# Fitting an antibody to a charged surface of an FeS cluster biogenesis protein

How can an antibody make it worthwhile for a polar surface to give up its water? The target is an FeS cluster biogenesis domain-containing protein from the Parcubacteria group, and the site mixes acidic and basic side chains with exposed backbone and aromatic rings. Buried polar groups need new partners, with the charge and geometry to suit.

Target sequence: MTFFVADDAFDYIVEARNNAGKQHCDYMRVYIREDVKSCCGPAYGFEFAEYSEPQDYYLPFEKRGVGILRVLIDPKWKDILNNVEIVLVDMPMVPMGKGLKIKNPNVRSKCACGN

Starting antibody Fv, heavy and light variable domains: VH: EVQLQQSGAELVRAGSSVKMSCKASGYTFTKYEMNWVKQRPGQGLEWIGYILPSTDYIKYNEKFKGKTTLTVDKSSSTAYMQLRSLTSEDSAVYFCARYNEDLLGGALDYWGQGTTLTVSS VL: DIQMTQTTSSLSASLGDRVTISCRASQDIKDPLNWYQQKPDGTVKLLIYYASRLYSGVPSRFSGSGSGTDYSLTISNLEQEDIATYFCQQSINKPLTFGGGTKLEIK

Predicted starting complex, target first:
């Protein structure tokens, strides 16, 4: 399984963990939100977690001078989350002015609502 | 240079409490979890738990809940472990150790010299 | 909890030998597997982290290998200073757990 984290997204995630007081969480779980309908493809979730499960895909990323990010993915999401990239994008309406987005090559169709 | 200096050996009566210290130097104390490990004579190593000084978050090994209290003093870069209701089973060497998650997968990269606790009946 | 097993509790070898110490986990631990050396005076040092990465300042005659549930520490060209007990330890999940240790003696 392959997975990518953009350089500036890496820095953002580390800072977000610190700002949330989640430094004790060794992992970030990336998943598909099953409780949310989206007209523009999958709704993604990001959650800091203390523990991994034996079946998880374990994807470590290191950046010298910044730290280590340990991504966990449940195998049930293997096909939909393969080859995706976490990127940082401008979000002027949020306090940080930025947010995370998933670039997903496995989802190609245009959204019915015009996105 | 990273150093963890532990308090001296303790001889205490059963039923009492003891508090031992681990003074850290040579690194940013609040950045790393401080872990505690028990070693009884001729036996392996048991993880007791950790405290993260930046948030005061504590995780105990379930076996040591109720037996131990972990605290820190950030101004002196010192971690403490208190053991209560001591029995002969608590006679051991106790280590503090820094958990470095900047190493891939995480590891206990610096250890104190150990504090020997002897519990007398 | 993840159990770590070192089936060999003690080992005798000669100076200059190559020795291998084994460690098995009760489940797949994904490579966060560390090796520690405890000298006879009780001091503990990290040797290998993440299964095979050599910690800074550790002599290159130490090496680690393995994956999944099976891991090993190899000491090539054994020296007198290598008299110690060696512990494996997993870092994939808390509680952190250690193998029972392998005591190495030089005959």
């Amino acid at each position: 399984m392959t997975f990518f984290v953009a350089d500036d997204a890496f820095d953002y995630i580390v800072e977000a963990r610190n700002n949330a007081g989640k430094q004790h969480c060794d992992y970030m779980r990336v998943y598909i939100r099953e409780d949310v309908k989206s007209c523009c493809g999958p709704a993604y979730g990001f959650e800091f977690a203390e523990y991994s499960e034996p079946q998880d895909y374990y994807l470590p990323f290191e950046k010298r001078g910044v730290g280590i990010l340990r991504v966990l993915i449940d195998p049930k999401w293997k096909d939909i989350l393969n080859n995706v990239e976490i990127v940082l994008v401008d979000m002027p309406m949020v306090p940080m002015g930025k947010g995370l987005k998933i670039k997903n090559p496995n989802v190609r169709s245009k959204c019915a609502c015009g996105n | 240079e990273v150093q963890l200096q532990q308090s001296g050996a303790e001889l205490v009566r059963a039923g009492s409490s003891v508090k031992m210290s681990c003074k850290a130097s040579g690194y940013t104390f609040t950045k790393y979890e401080m872990n505690w490990v028990k070693q009884r004579p001729g036996q392996g190593l048991e993880w007791i738990g950790y405290i993260l000084p930046s948030t005061d978050y504590i995780k105990y090994n379930e076996k040591f809940k109720g037996k131990t209290t972990l605290t820190v003093d950030k101004s002196s870069s010192t971690a403490y472990m208190q053991l209560r209701s001591l029995t002969s089973e608590d006679s051991a060497v106790y280590f503090c150790a820094r958990y470095n998650e900047d190493l891939l997968g995480g590891a206990l990269d610096y250890w104190g010299q150990g504090t020997t606790l002897t519990v007398s009946s | 909890d993840i159990q770590m097993t070192q089936t060999t509790s003690s080992l005798s070898a000669s100076l200059g030998d190559r020795v291998t110490i084994s460690c098995r986990a009760s489940q797949d631990i994904k490579d966060p597997l560390n090796w520690y050396q405890q000298k006879p005076d009780g001091t503990v040092k990290l040797l290998i982290y993440y299964a095979s990465r050599l910690y800074s300042g550790v002599p290159s005659r130490f090496s680690g290998s393995g994956s999944g549930t099976d891991y090993s520490l190899t000491i090539s060209n054994l020296e007198q200073e290598d008299i110690a007990t060696y512990f494996c330890q997993q870092s994939i999940n808390k509680p952190l757990t250690f193998g029972g240790g392998t005591k190495l003696e030089i005959k």

All structures and outcomes here are model predictions, and none comes from an experiment. Residues are numbered sequentially along each chain, without an antibody numbering scheme. Each mutant is compared with the parent sequence, meaning the best design up to that point.

## 1. Heavy D56G

Heavy D56G, in CDR-H2, leaves the ranking about the same. Neither aspartate nor glycine makes steady contact with the target, so this side chain seems to contribute little. The salt bridge from heavy Lys59 to target Glu50 also disappears, at no evident cost. The parent sequence stays.

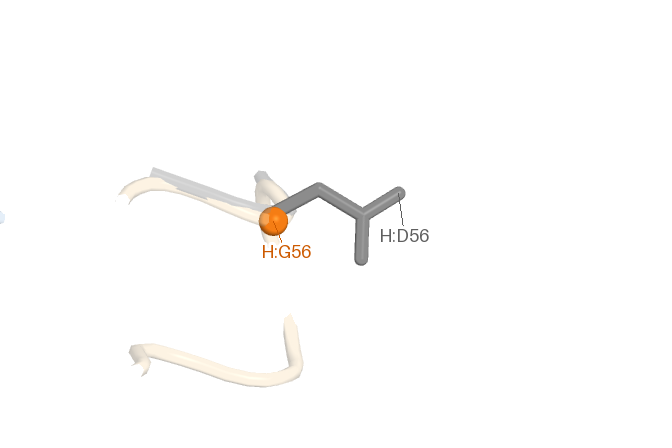
Heavy D56G, with the old side chain in gray and the new in orange; target residues are blue in close-ups, but none is near enough to appear here. Dashes in these pictures mark polar contacts in a single prediction; the text goes by what most predictions agree on, which may be fewer bonds.

## 2. Heavy T55S/heavy E101R/light P32A

The predicted effect of heavy T55S/heavy E101R/light P32A is positive. In CDR-H3, heavy Glu101 forms a salt bridge with target Arg70 but sits near the like-charged target Asp26. Arginine bridges to Asp26 instead, hydrogen-bonds to the backbone of target Gln23 and keeps the main-chain bond to Arg70, although it approaches target Arg17.

The other mutations remove contacts: heavy Ser55 loses threonine's faint touch on Gln23, and light Ala32 loses proline's packing against target Tyr58. The charge reversal is a plausible source of the gain, but it is not tested alone. All three mutations enter the parent sequence.

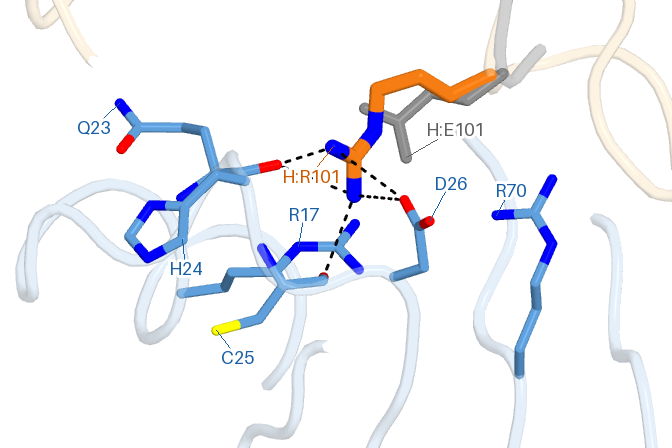
Heavy E101R with target Arg17, Gln23, His24, Cys25, Asp26 and Arg70.

## 3. Light N93T

With light N93T, the design ranks far lower. Light Asn93, in CDR-L3, rests against target Tyr51 and hydrogen-bonds to the side chain and backbone of target Ser52. Threonine is polar too, but shorter and branched near the backbone, so it may be unable to reproduce that arrangement. The mutant's placement on the target is too uncertain to check this, and asparagine stays.

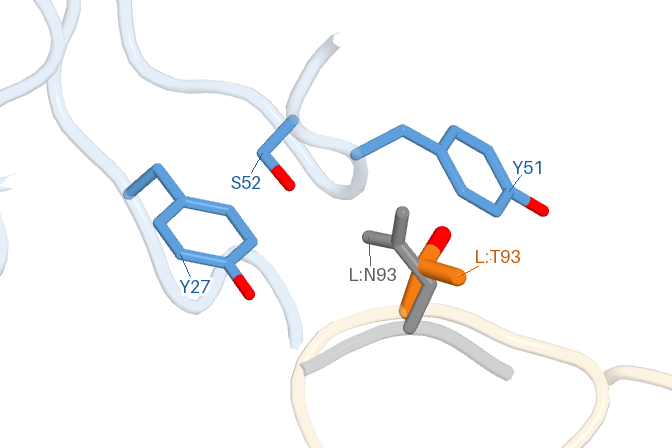
Light N93T with target Tyr27, Tyr51 and Ser52.

## 4. Heavy S55T

Heavy S55T, a return to the starting residue in CDR-H2, ranks higher. Serine has no steady contact, while threonine just grazes target Gly21 and Gln23. Such faint contacts hardly explain the gain; the extra methyl group may help shape the loop. The result also suggests that mutant 2 improves despite its serine. Threonine is carried forward.

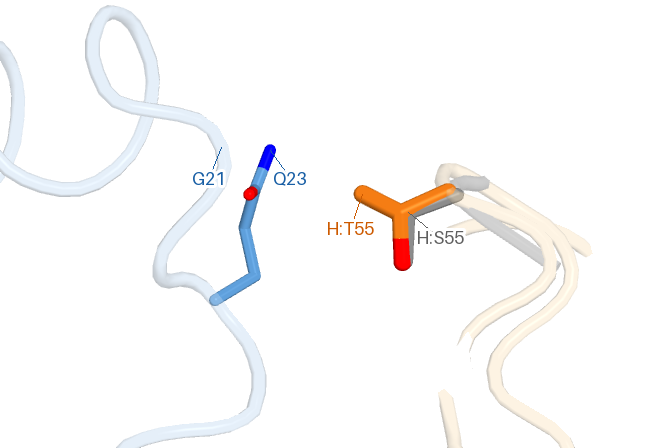
Heavy S55T with target Gly21 and Gln23.

## 5. Heavy E33K/L103D/L104I

For heavy E33K/L103D/L104I, the predicted effect is negative. In CDR-H1, heavy Glu33 lies close to target Asp26. Lysine replaces that like-charge pairing with a salt bridge, and also lies against target His24 and bonds to its backbone.

In CDR-H3, however, heavy Asp103 loses leucine's main-chain bond to target Arg70, and heavy Ile104 only brushes target Ile68, against which leucine packs. Heavy Arg101 also loses its main-chain bond to Arg70, while heavy Gly105 gains one. This rearrangement may outweigh a useful charge change, though the effects cannot be separated. None of the mutations is kept.

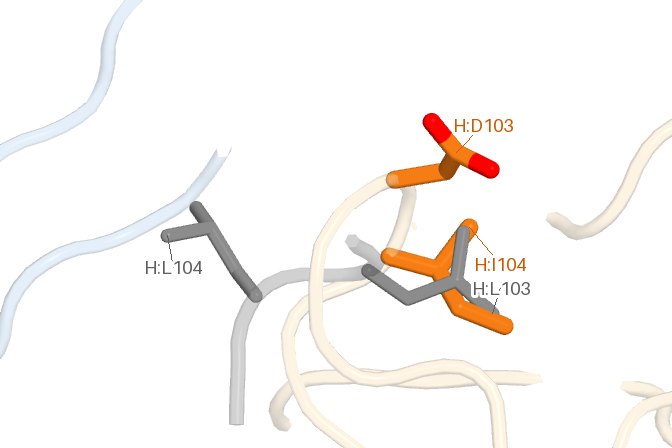
Heavy L104I and L103D, with the old binder laid onto the new pose and no target residue near enough to be drawn.

## 6. Heavy Y57R

Heavy Y57R ranks far below the parent sequence. Heavy Tyr57, in CDR-H2, leans on target His24 and hydrogen-bonds to target Glu50. Arginine looks like a fine substitute, since it keeps the packing, bonds to His24 and forms a salt bridge with Glu50. These contacts do not explain the drop. Perhaps a rigid ring fits here better than a flexible charged chain. Tyrosine is retained.

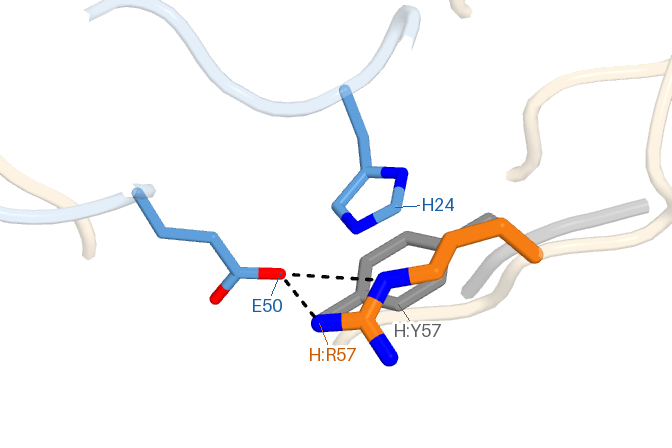
Heavy Y57R with target His24 and Glu50.

## 7. Heavy E33R

Heavy E33R has a positive predicted effect. Where glutamate confronts target Asp26 with a like charge, arginine forms a salt bridge. It also lies along target His24 and hydrogen-bonds to the backbones of target Gln23 and His24. Nearby, heavy Arg101 gains bonds to the backbones of target Asp26 and Ile68.

Because this is a single mutation, the gain belongs to it, probably through relieving repulsion and supplying donors to exposed carbonyls. Heavy Arg33 joins the parent sequence.

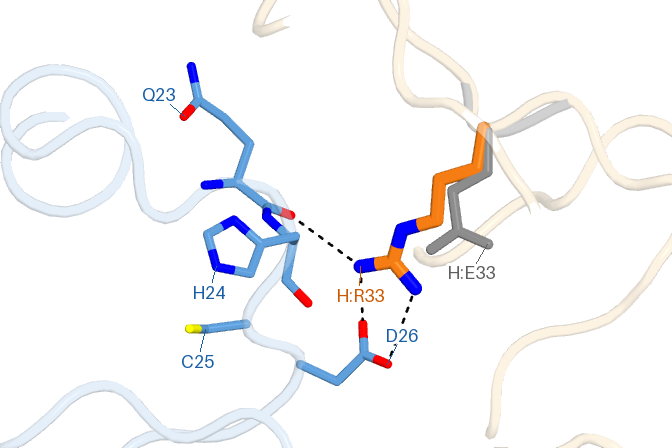
Heavy E33R with target Gln23, His24, Cys25 and Asp26.

## 8. Heavy G106R

The heavy G106R mutant ranks lower. Glycine, in CDR-H3, scarcely reaches target Arg70. Arginine fits against target Asp26, Tyr27 and Arg70, with a salt bridge to Asp26 and a hydrogen bond to Tyr27, but brings its charge close to Arg70. Heavy Arg101 meanwhile loses its bond to the backbone of target Ile68.

Heavy Arg33, heavy Arg101 and light Lys94 already pair with Asp26, so another cation may add more crowding and repulsion than attraction. Glycine stays.

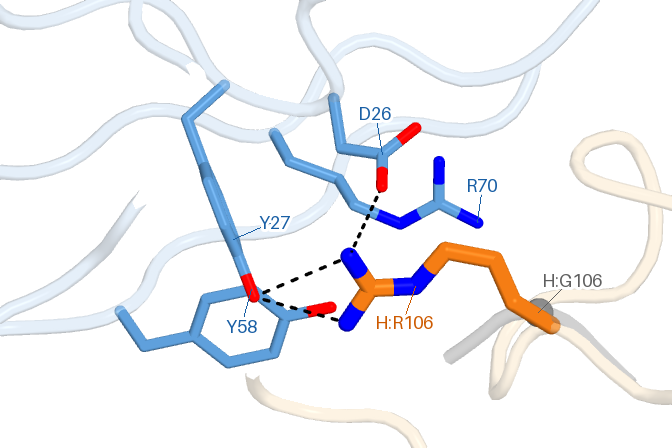
Heavy G106R with target Asp26, Tyr27, Tyr58 and Arg70.

## 9. Heavy R101K/heavy D102N/light K30H

Together, heavy R101K/heavy D102N/light K30H have a negative predicted effect. Heavy Lys101 keeps the main-chain bond to target Arg70 but loses arginine's salt bridge to target Asp26 and its bonds to the backbones of target Asp26 and Ile68. Heavy Asn102, like aspartate, only skims target Gly67 and Ile68.

In CDR-L1, light His30 still meets target Tyr58 but lacks lysine's bonds to the backbones of target Pro54 and Asp56. Either set of lost polar contacts could account for the decline. The parent sequence is unchanged.

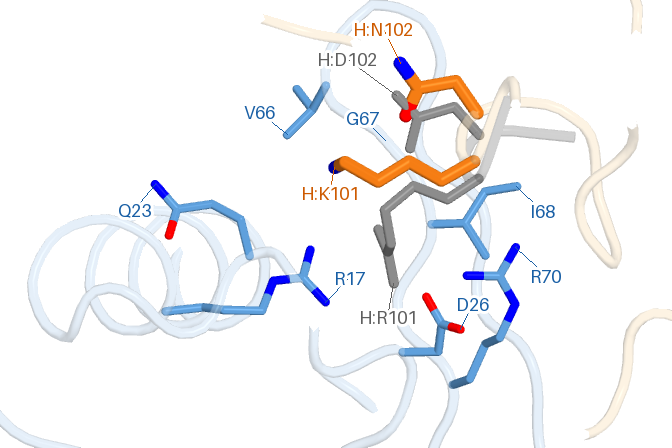
Heavy R101K and D102N with target Arg17, Gln23, Asp26, Val66, Gly67, Ile68 and Arg70.

## 10. Heavy R33K

Heavy R33K lowers the ranking. Lysine preserves the salt bridge to target Asp26 and the contacts with target His24, but loses the bond to the backbone of target Gln23. Heavy Arg101 also switches backbone partners, from target Asp26 and Ile68 to Gln23 and Cys25. Charge alone seems insufficient: arginine's broad guanidinium group can donate hydrogen bonds across a wider span. Arginine remains.

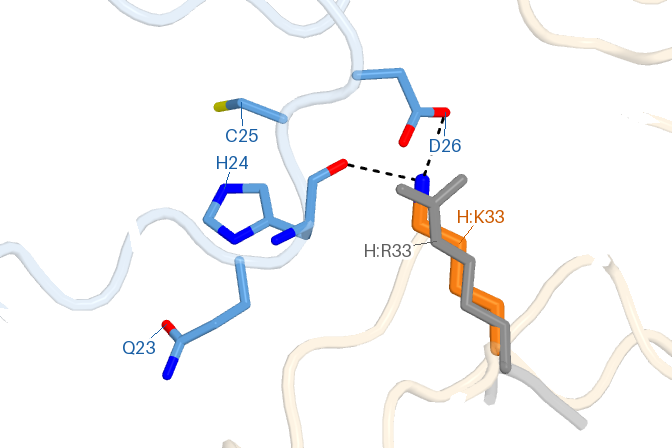
Heavy R33K with target Gln23, His24, Cys25 and Asp26.

## 11. Light N93F

The predicted effect of light N93F is strongly negative. Phenylalanine settles against target Ser52 and Pro54, giving up asparagine's hydrogen bonds to Ser52 and its packing with target Tyr51. Heavy Arg33 also loses its bond to the backbone of target His24. New nonpolar contact apparently cannot replace the amide's polar fit, and the mutation is dropped.

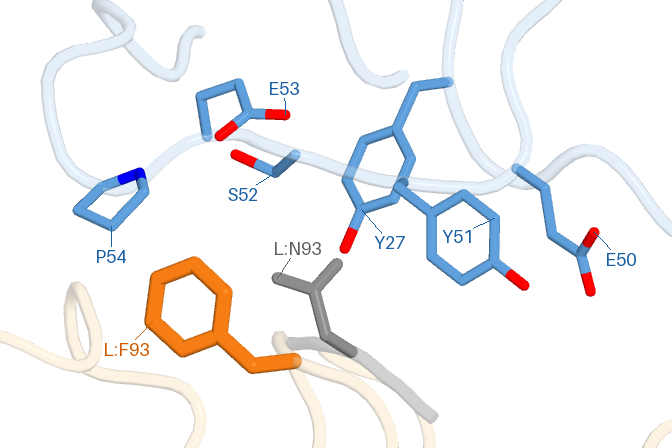
Light N93F with target Tyr27, Glu50, Tyr51, Ser52, Glu53 and Pro54.

## 12. Light N93L

Light N93L ranks far lower as well. Leucine is close to asparagine in size, but its side chain cannot hydrogen-bond and makes only glancing contact with target Ser52. Packing against target Tyr51 is lost here and at light Lys94. Taken with threonine and phenylalanine, this suggests that the position needs both the shape and the polarity of asparagine, which is kept.

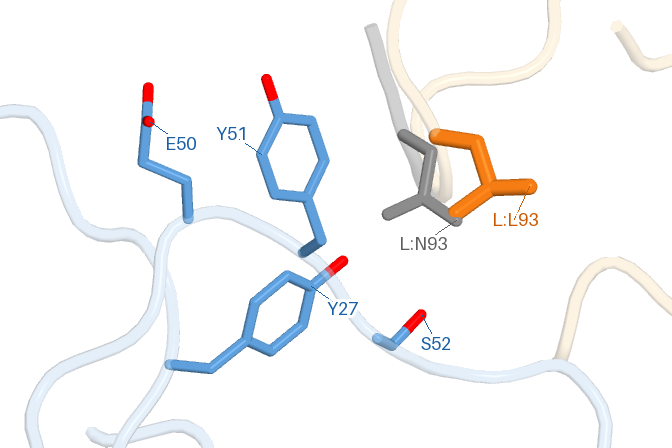
Light N93L with target Tyr27, Glu50, Tyr51 and Ser52.

## 13. Heavy Y57G/heavy L103G/light R53S

Heavy Y57G/heavy L103G/light R53S has a large negative predicted effect. In the parent sequence, heavy Tyr57 contacts target His24 and Glu50, heavy Leu103 bonds through its backbone to target Arg70, and light Arg53, in CDR-L2, forms a salt bridge with target Glu62. The mutations strip side chains from three loops, and the glycines may also loosen the backbone. No reliable binding arrangement emerges, so the loss cannot be traced to any one change. The mutant is discarded.

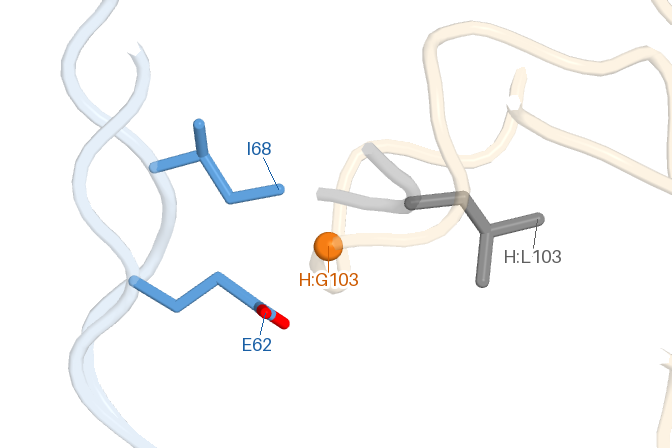
Heavy L103G, with the mutant laid onto the earlier design's pose, beside target Glu62 and Ile68.

## 14. Light Y50V

The predicted effect of light Y50V is roughly neutral. Tyrosine, in CDR-L2, sits against target Tyr58, whereas valine makes no lasting contact. That packing seems dispensable, perhaps because light Lys30 and Ile92 also cover Tyr58. With no gain, the parent sequence keeps tyrosine.

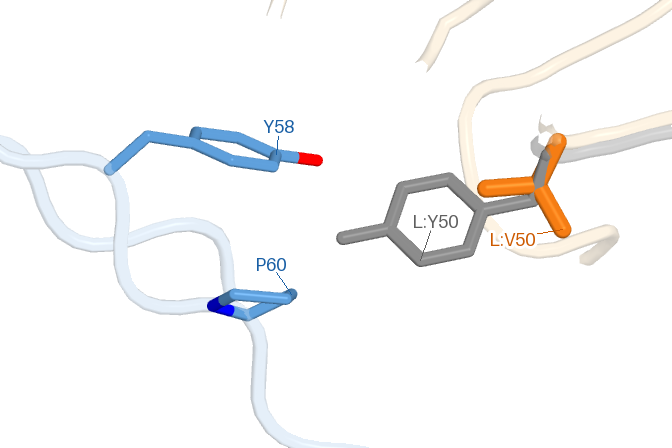
Light Y50V with target Tyr58 and Pro60.

## 15. Heavy Y57D

With heavy Y57D, the design ranks lower. Aspartate still touches target His24 but loses tyrosine's packing and hydrogen bond with target Glu50. Since arginine also ranks lower here, charge alone is an unlikely explanation. Both replacements lack the hydroxyl-tipped ring that spans these target residues. Tyrosine stays.

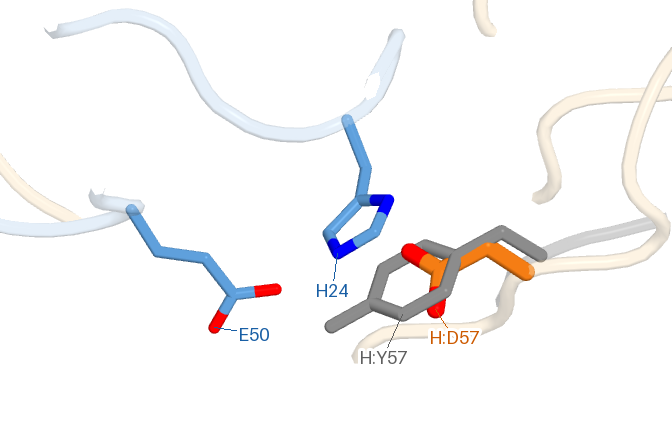
Heavy Y57D with target His24 and Glu50.

## 16. Heavy Y57T/heavy L104E/light K30H

The combination heavy Y57T/heavy L104E/light K30H ranks far lower. Heavy Thr57 keeps contact with target His24 but not Glu50. Heavy Leu104 nestles against target Pro60, Glu62 and Ile68, whereas glutamate loses that packing and puts a like charge near Glu62. Light His30 again lacks the bonds to the backbones of target Pro54 and Asp56, and heavy Arg33 loses its hold on target Gln23 and His24. Any of these changes could contribute, and no mutation is carried forward.

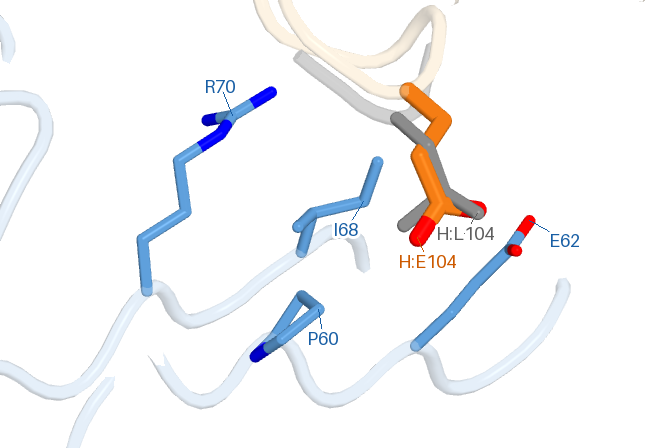
Heavy L104E with target Pro60, Glu62, Ile68 and Arg70.

## 17. Light K30R

Light K30R ranks about level with the parent sequence. Like lysine, arginine bonds to the backbones of target Pro54 and Asp56 and lies against target Tyr58. Either long, basic side chain seems able to do this job, in contrast to heavy position 33. Lysine is retained.

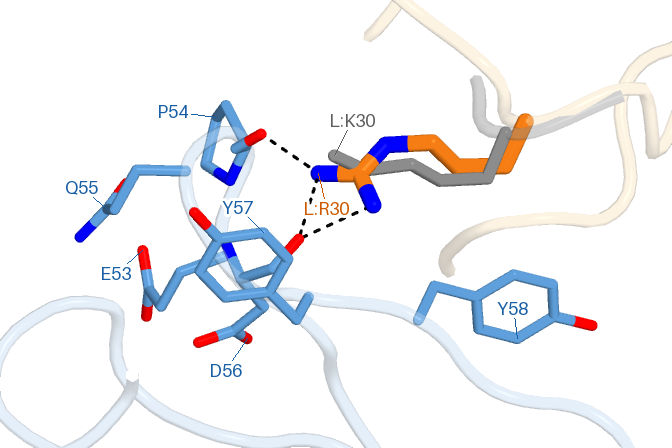
Light K30R with target Glu53, Pro54, Gln55, Asp56, Tyr57 and Tyr58.

## The final design

The best design overall is mutant 7, which differs from the start by heavy E33R/heavy E101R/light P32A. It ranks far higher than the starting antibody, and its interface is predicted with confidence.

Final sequence: VH: EVQLQQSGAELVRAGSSVKMSCKASGYTFTKYRMNWVKQRPGQGLEWIGYILPSTDYIKYNEKFKGKTTLTVDKSSSTAYMQLRSLTSEDSAVYFCARYNRDLLGGALDYWGQGTTLTVSS VL: DIQMTQTTSSLSASLGDRVTISCRASQDIKDALNWYQQKPDGTVKLLIYYASRLYSGVPSRFSGSGSGTDYSLTISNLEQEDIATYFCQQSINKPLTFGGGTKLEIK

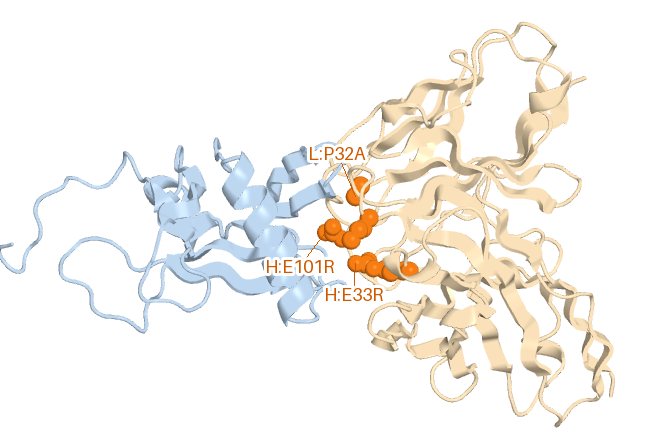
The final complex, with the target in pale blue, the binder in pale orange and the side chains that differ from the start as orange spheres.

## What this target wants

The predictions favor positive charge near target Asp26, delivered by side chains that also bond to the surrounding backbone. Arginine at heavy 33 ranks above both glutamate and lysine. Arginine at heavy 101 appears to play a similar role, though it is only changed alongside other mutations. A further arginine at heavy 106, next to target Arg70, is disfavored.

They also favor keeping asparagine at light 93, for target Tyr51 and Ser52, and tyrosine at heavy 57, across target His24 and Glu50. Every replacement tried at either position ranks lower, even one that adds a salt bridge.

Threonine is preferred to serine at heavy 55, and light 30 accepts lysine or arginine. Evidence from combined mutations tentatively supports the leucines at heavy 103 and 104, whose modelled roles are a main-chain bond to target Arg70 and packing near target Ile68, and cautions against acids there. Heavy 56 and light 50 tolerate the smaller residues tried, with no predicted benefit.